# Editing a minibinder against a DUF6922 domain-containing protein

Our target is a DUF6922 domain-containing protein from Bacteroidota.

Target sequence: MANELPPAVRAALWSLDTGRIDLDRHRQRIVTNILNLGTHEAVTWLFKTYPRERIAEVVAYPRPGEWDRRSLNFWALVFDVEPRMTSRF

Starting minibinder: QISAAILERIFRILQSVSPEDVEAIVEAILAEAREEAEEEEGEDEEELEELEYELLSALWYAGMDEDMSPEEQRRIVQVYKALLERIVNQ

Predicted complex (target, then binder):
């Protein structure tokens, strides 16, 4: 239970306080970090962990300043969405 | 290196196969990866997985290439998506 996250996923999330990571509560940060910074081992874990539409939502409503432009464009094409910058939330 | 040779073959496959044959493209790509894994240390599931991640990485970099036409980029993305789903659902 303590090591339920693969090492590649933990590496992509080191900037979070890893003391307690909640997959539902931290979904936005987890998806954003992995799609921008993670290895493809982490990407496959992401797709096994979340329903596709839950990942696509993050790509469709990206937080400003958290995405590499080219990565966002790539993933937007993968999910067939047009990203709309969230004004804040 | 192995990923460079596979990448060149991927681009040749993409140029010669109809865009509608995405599954045929993915099967050809996976067949190449399987042959490479067999030549190195025999058939090993962990080694095949690493080659699969290298293939995903190569397609991802190609799909982010700003010099690529939008049409070719969409083909790369389609192949990437199909390959990823195949790996995830194994």
């Amino acid at each position: 239970m303590a090591n339920e996250l693969p090492p590649a996923v933990r590496a992509a999330l080191w900037s979070l306080d890893t003391g307690r990571i909640d997959l539902d509560r931290h979904r936005q940060r987890i998806v954003t970090n992995i799609l921008n910074l993670g290895t493809h081992e982490a990407v496959t874990w992401l797709f096994k962990t979340y329903p596709r539409e839950r990942i696509a939502e993050v790509v469709a409503y990206p937080r400003p300043g958290e995405w590499d432009r080219r990565s966002l464009n790539f993933w937007a094409l993968v999910f067939d969405v047009e990203p709309r910058m969230t004004s804040r939330f | 290196q192995i990923s460079a040779a596979i990448l060149e073959r991927i681009f040749r496959i993409l140029q010669s196969v109809s865009p509608e044959d995405v599954e045929a493209i993915v099967e050809a790509i996976l067949a190449e990866a399987r042959e490479e894994a067999e030549e190195e240390e025999g058939e090993d599931e962990e080694e095949l997985e690493e080659l699969e991640y290298e293939l995903l990485s190569a397609l991802w970099y190609a799909g982010m290439d700003e010099d690529m036409s939008p049409e070719e980029q969409r083909r790369i993305v389609q192949v990437y998506k199909a390959l990823l789903e195949r790996i995830v659902n194994q």

Every structure and outcome here comes from computation, and none from experiment.

## L59Q/V77T/K81I

We begin on the binder's third and fourth helices. L59 grazes the target's F74, V77 rests against its F74, L77 and V78, and K81 touches V78 and hydrogen-bonds to its backbone.

So here's the deal with this variant: it is predicted to bind far worse. No reliable pose emerges. A polar threonine may suit that greasy patch poorly, but we can't separate the edits, and we keep the starting design.

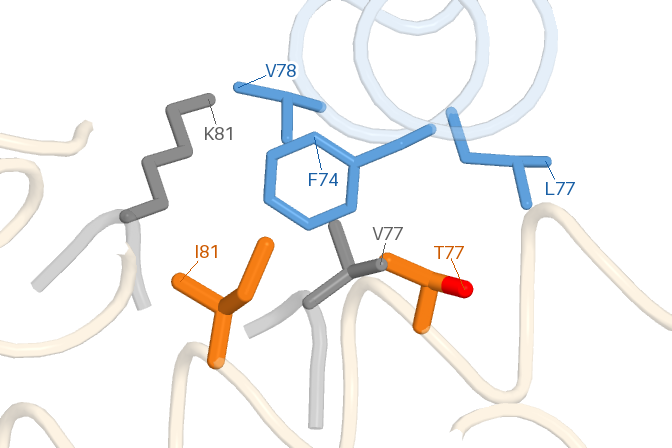
V77T and K81I near target F74, L77 and V78, with old side chains gray, new ones orange and target residues blue. These views use one predicted model apiece and draw its polar contacts as dashes; the description keeps to bonds found in a majority of the models.

## L56Q/S57H

Both positions, on helix 3, face the target's H40: L56 leans on it, and S57 just brushes it.

Summary for L56Q/S57H: a predicted setback, so we drop it. Both new side chains touch H40, but the binder's W60 and Y80 lose it, including Y80's hydrogen bond. The edits may be displacing better partners.

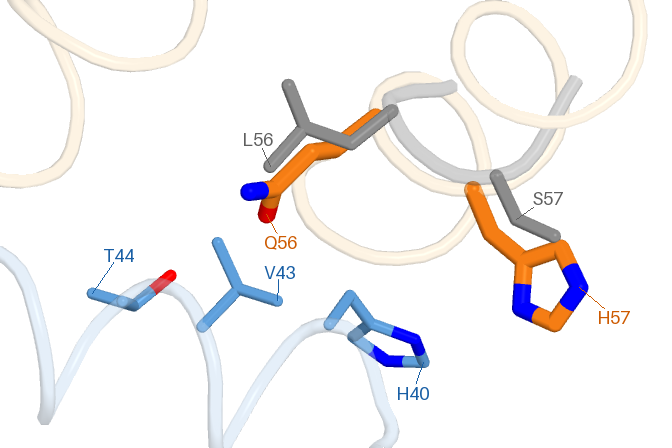
L56Q and S57H with target H40, V43 and T44.

## W60N/V77Y/E85V

W60, on helix 3, contacts the target's H40 and F74. On helix 4, V77 sits in the hydrophobic patch and E85 forms a salt bridge with target R52.

In complex with the target, this variant is expected to reduce affinity sharply. It has no dependable pose and is discarded. Tyrosine may be too bulky, and valine cannot form a salt bridge, but the cause remains open.

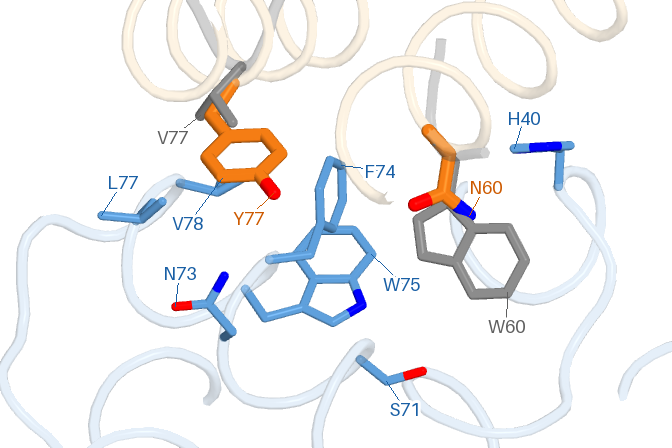
V77Y and W60N amid target H40, F74, L77 and V78.

## S57T/V88Q

S57 lies at the edge of the target's H40, while V88, near the end of helix 4, nestles against its T44, F47 and K48.

Predicted binding after S57T/V88Q: reduced, and we leave it behind. T57 still only brushes H40, Q88 merely grazes T44, and E85's salt bridge goes. Polar glutamine probably fills valine's niche poorly.

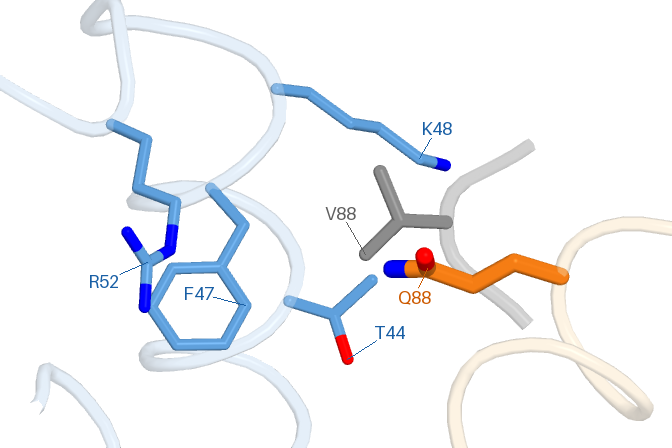
V88Q beside target T44, F47, K48 and R52.

## M64S/L84Y

M64, late in helix 3, lies across the target's R70, S71 and F74. L84, on helix 4, meets its V43, T44 and F47.

M64S/L84Y greatly weakens predicted binding and is set aside. S64 retains only R70, Y84 only F47, and E85's bridge disappears. Serine is plausibly too short and tyrosine too large, though either could dominate.

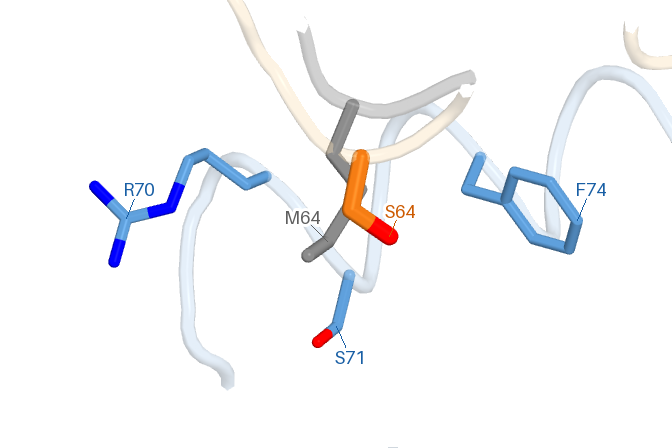
M64S with target R70, S71 and F74.

## L56Q/Y80I/L84V

L56 touches the target's H40, and L84 its V43, T44 and F47. Y80, in the middle of helix 4, hydrogen-bonds to target H40 and packs against H40, F74 and W75.

Here's the deal this time: the variant is modelled to bind far worse. We get no trustworthy pose, perhaps because smaller side chains hollow out the interface and the tyrosine hydroxyl is gone. The starting design stays.

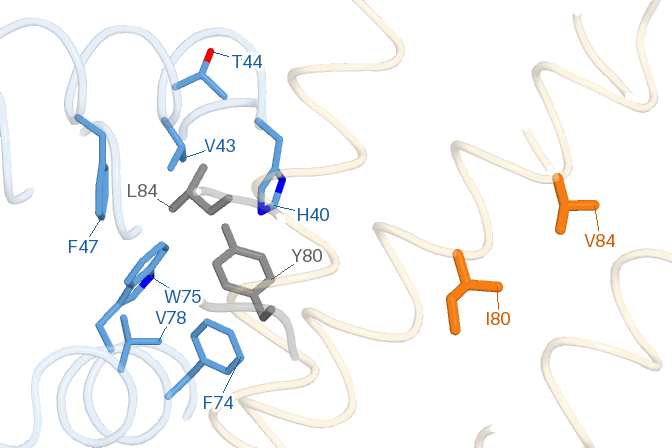
Y80I and L84V, laid onto the earlier design's pose, near target H40, V43, F47, F74 and W75.

## Y53L/W60Q

Now take two aromatics on helix 3. Y53 covers the target's H40, E41 and T44, and W60 spans its H40 and F74.

Summary for Y53L/W60Q: a predicted improvement, and it becomes the best design so far. L53 keeps H40 and E41. Q60 keeps both of tryptophan's partners and adds a hydrogen bond to H40, as does the unedited S57. The binder's E66 also gains a salt bridge to target R70.

Histidine can donate and accept hydrogen bonds, so it may prefer slimmer, polar neighbors. Still, neither edit is tested alone, and they share the credit.

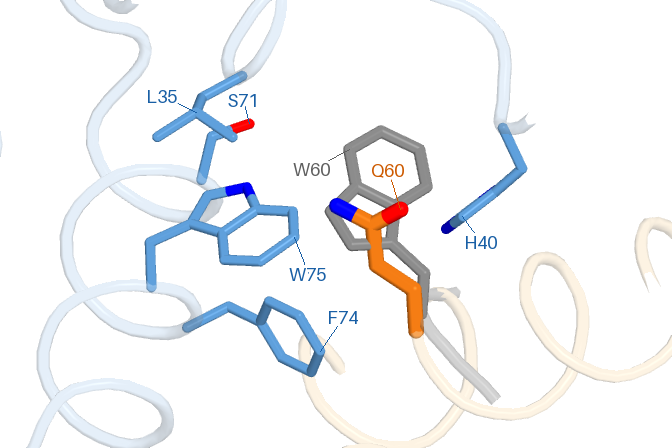
W60Q among target L35, H40, S71, F74 and W75.

## S57F/E85A/V88I

In the updated binder, S57 hydrogen-bonds to the target's H40, E85 pairs with its R52, and V88 contacts its T44, F47 and K48.

For the complex, this variant is a predicted loss of affinity, and we don't keep it. F57 touches H40 without a hydrogen bond, A85 makes no lasting contact, and I88 loses T44. Greasy contact apparently fails to repay the lost polar interactions.

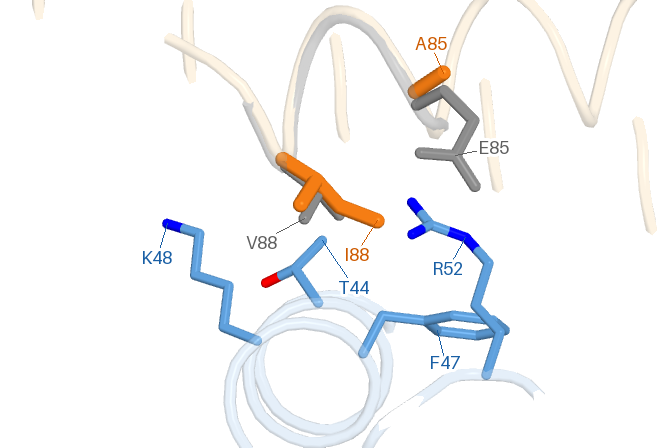
V88I and E85A near target T44, F47, K48 and R52.

## Q1S/E49F/Y61E

Q1 is at the binder's N-terminus, and E49 and Y61 are on helix 3. None has a steady contact with the target.

Predicted binding after these edits: about the same, so the best design so far stands. F49 skims target T44, while S1 and E61 stay out of contact. The binder's M64 gains a backbone hydrogen bond to target R70 as E66 loses its bridge there, which may roughly cancel.

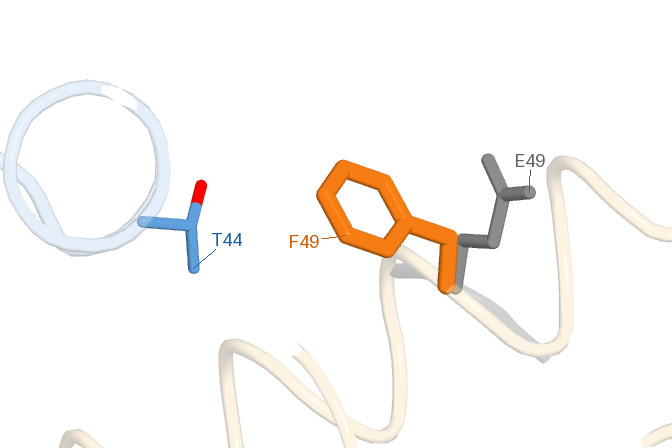
E49F beside target T44.

## Y80W/L84I

Back on helix 4, Y80 hydrogen-bonds to the target's H40 and also touches F74, W75 and V78. L84 rests on target V43 and F47.

Y80W/L84I weakens binding in the prediction, and we pass on it. W80 reaches V43 and F47 but loses H40 altogether, and I84 trades V43 for T44. Even these conservative swaps cost something, possibly because a larger ring cannot replace tyrosine's hydrogen bond.

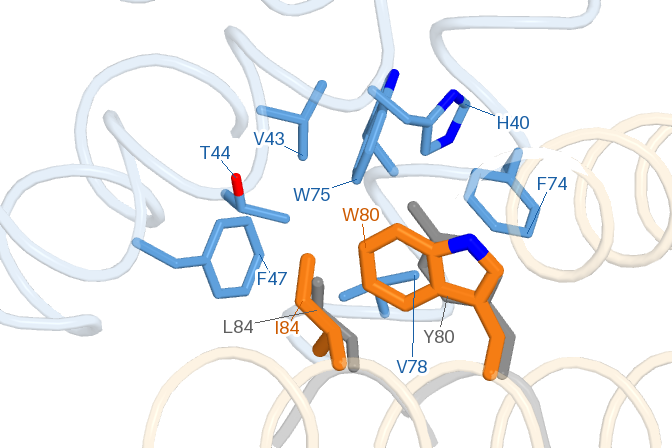
Y80W and L84I with target H40, V43, T44, F47 and F74.

## S57D/A62L/M64Q

All three lie on helix 3. S57 hydrogen-bonds to the target's H40, A62 has no steady partner, and M64 contacts target R70 and F74.

And the deal with this variant: it is predicted to bind better, so we carry all three edits forward. D57 keeps the hydrogen bond, L62 stays off the target, and Q64 holds only F74.

The contacts don't explain the gain. Aspartate may be a stronger acceptor for histidine, and glutamine preserves the reach that serine lacked at 64, but no single edit can claim the result.

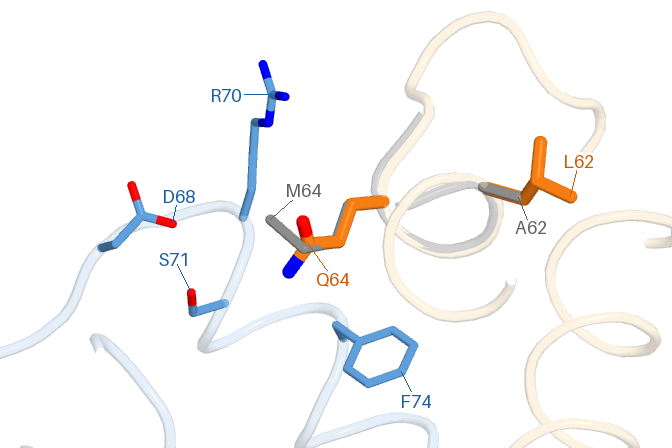
M64Q and A62L near target D68, R70, S71 and F74.

## R9I/A28V/G63A

R9 and A28, on the binder's first and second helices, make no steady target contact. G63, on helix 3, only just meets the target's F74.

Summary for this variant: a large predicted setback, which we discard. I9 and V28 remain off the interface, while A63 presses on F74 and Q64 loses that contact. Even a methyl group may crowd this spot, although the distant edits could instead disturb the binder's fold.

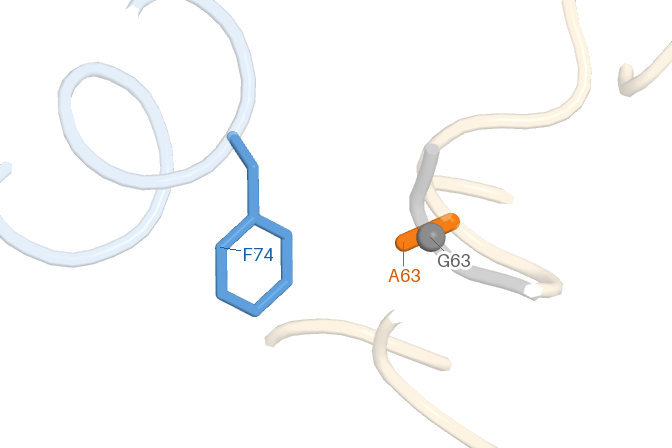
G63A beside target F74.

## L53Y/Y80N/N89P

L53 contacts the target's H40 and E41, and Y80 links its H40 to F74, W75 and V78. N89, at the end of helix 4, brushes target R52.

For the bound pair, this variant is expected to lower affinity greatly. It finds no convincing pose and is dropped. Tyrosine at 53 allowed a pose in the starting design, so suspicion falls more on the short asparagine or the helix-breaking proline.

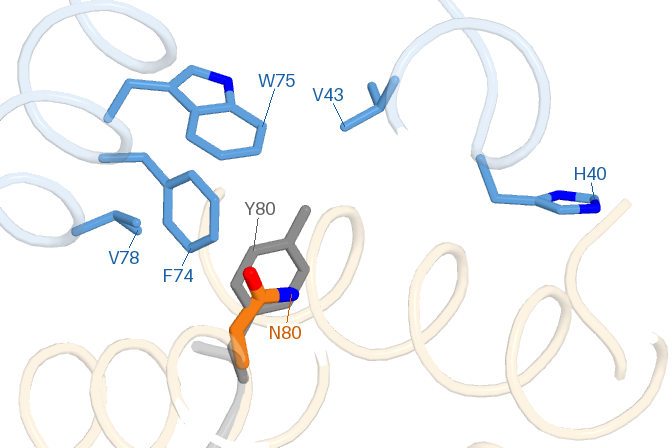
Y80N among target H40, V43, F74, W75 and V78.

## G63Y/E66W/E85A

G63 skirts the target's F74. E66, in the loop after helix 3, forms a salt bridge with target R69 and touches R70, while E85 pairs with target R52.

Predicted binding after these edits: greatly reduced, so we keep none. Y63 contacts target N73, F74 and L77, and Q64 again loses F74. W66 and A85 make no steady contact. Lost salt bridges and crowding at 63 probably outweigh the added packing, despite a new bridge from the binder's D65 to R70.

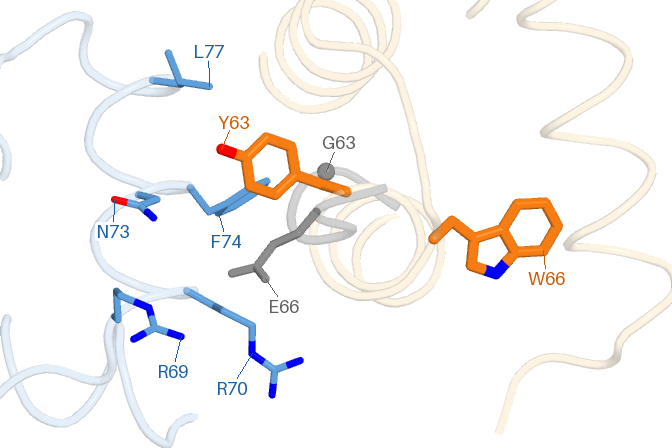
G63Y and E66W with target R69, R70, N73, F74 and L77.

## Q73D/V77E/E85D

Along helix 4, Q73 touches the target's L77, V77 meets its F74, L77 and V78, and E85 reaches its R52.

Q73D/V77E/E85D severely weakens modelled binding and is not kept. No pose is well defined. Burying carboxylates against a hydrophobic patch is likely costly, and the shorter aspartate at 85 may struggle to reach the arginine.

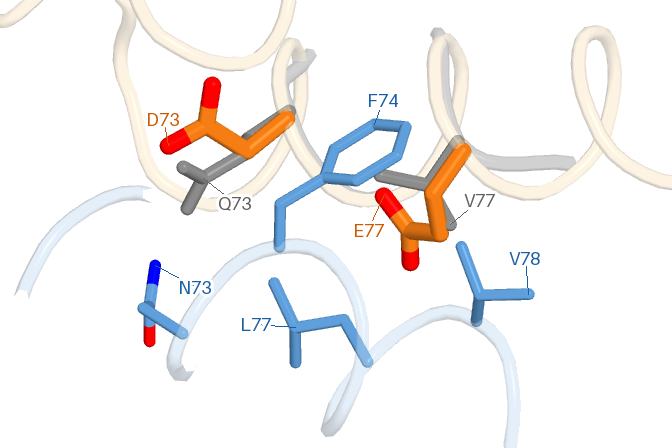
V77E and Q73D near target N73, F74, L77 and V78.

## E39L/E52M

The binder's E39, on helix 2, and E52, on helix 3, have no lasting contact with the target.

So here's the deal with E39L/E52M: it is predicted to bind worse, and the best design so far stands. Neither new residue engages the target, and K81 even regains packing on target V78, so the contacts leave this result unexplained.

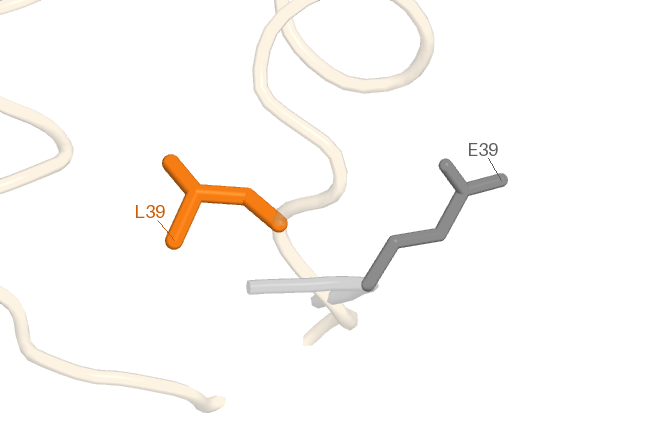
E39L, with no target residue close enough to be drawn.

## The final design

The overall best carries Y53L/S57D/W60Q/A62L/M64Q. It is predicted to bind far better than the start, with a confidently modelled interface.

Final sequence: QISAAILERIFRILQSVSPEDVEAIVEAILAEAREEAEEEEGEDEEELEELELELLDALQYLGQDEDMSPEEQRRIVQVYKALLERIVNQ

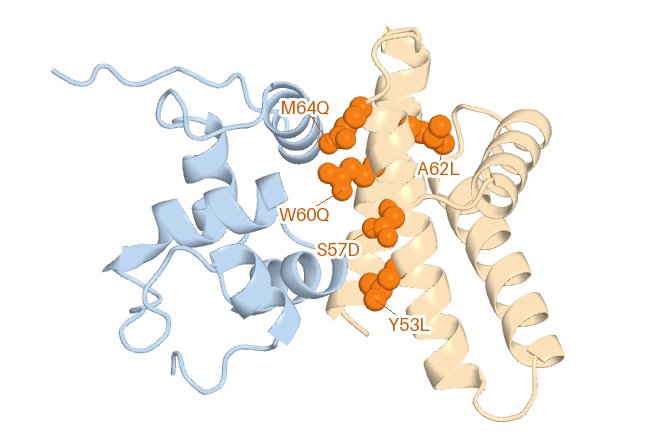
The final complex, with the target pale blue, the binder pale orange and side chains that differ from the start as orange spheres.

## What this target wants

Since edits came in groups, these preferences are inferences. Around the target's H40, the predictions favor hydrogen-bonding partners, namely the binder's D57, Q60 and Y80, with leucines packing alongside at 53 and 56. Variants with rings at 57, or anything but tyrosine at 80, fare worse.

Along helix 4, they favor well-fitted hydrophobic side chains: V77 against the target's F74, L77 and V78, L84 against its V43 and F47, and V88 against its T44, F47 and K48. At the edges, they favor glutamates at 66 and 85 for the target's R69 and R52, and K81 for its V78 backbone. Beside target F74, they favor glycine at 63 and a long, flexible side chain at 64.

The predictions argue against polar or bulky replacements at 77, 84 and 88, against giving up those salt bridges, and against assuming that more contact is always better or that edits away from the interface are harmless.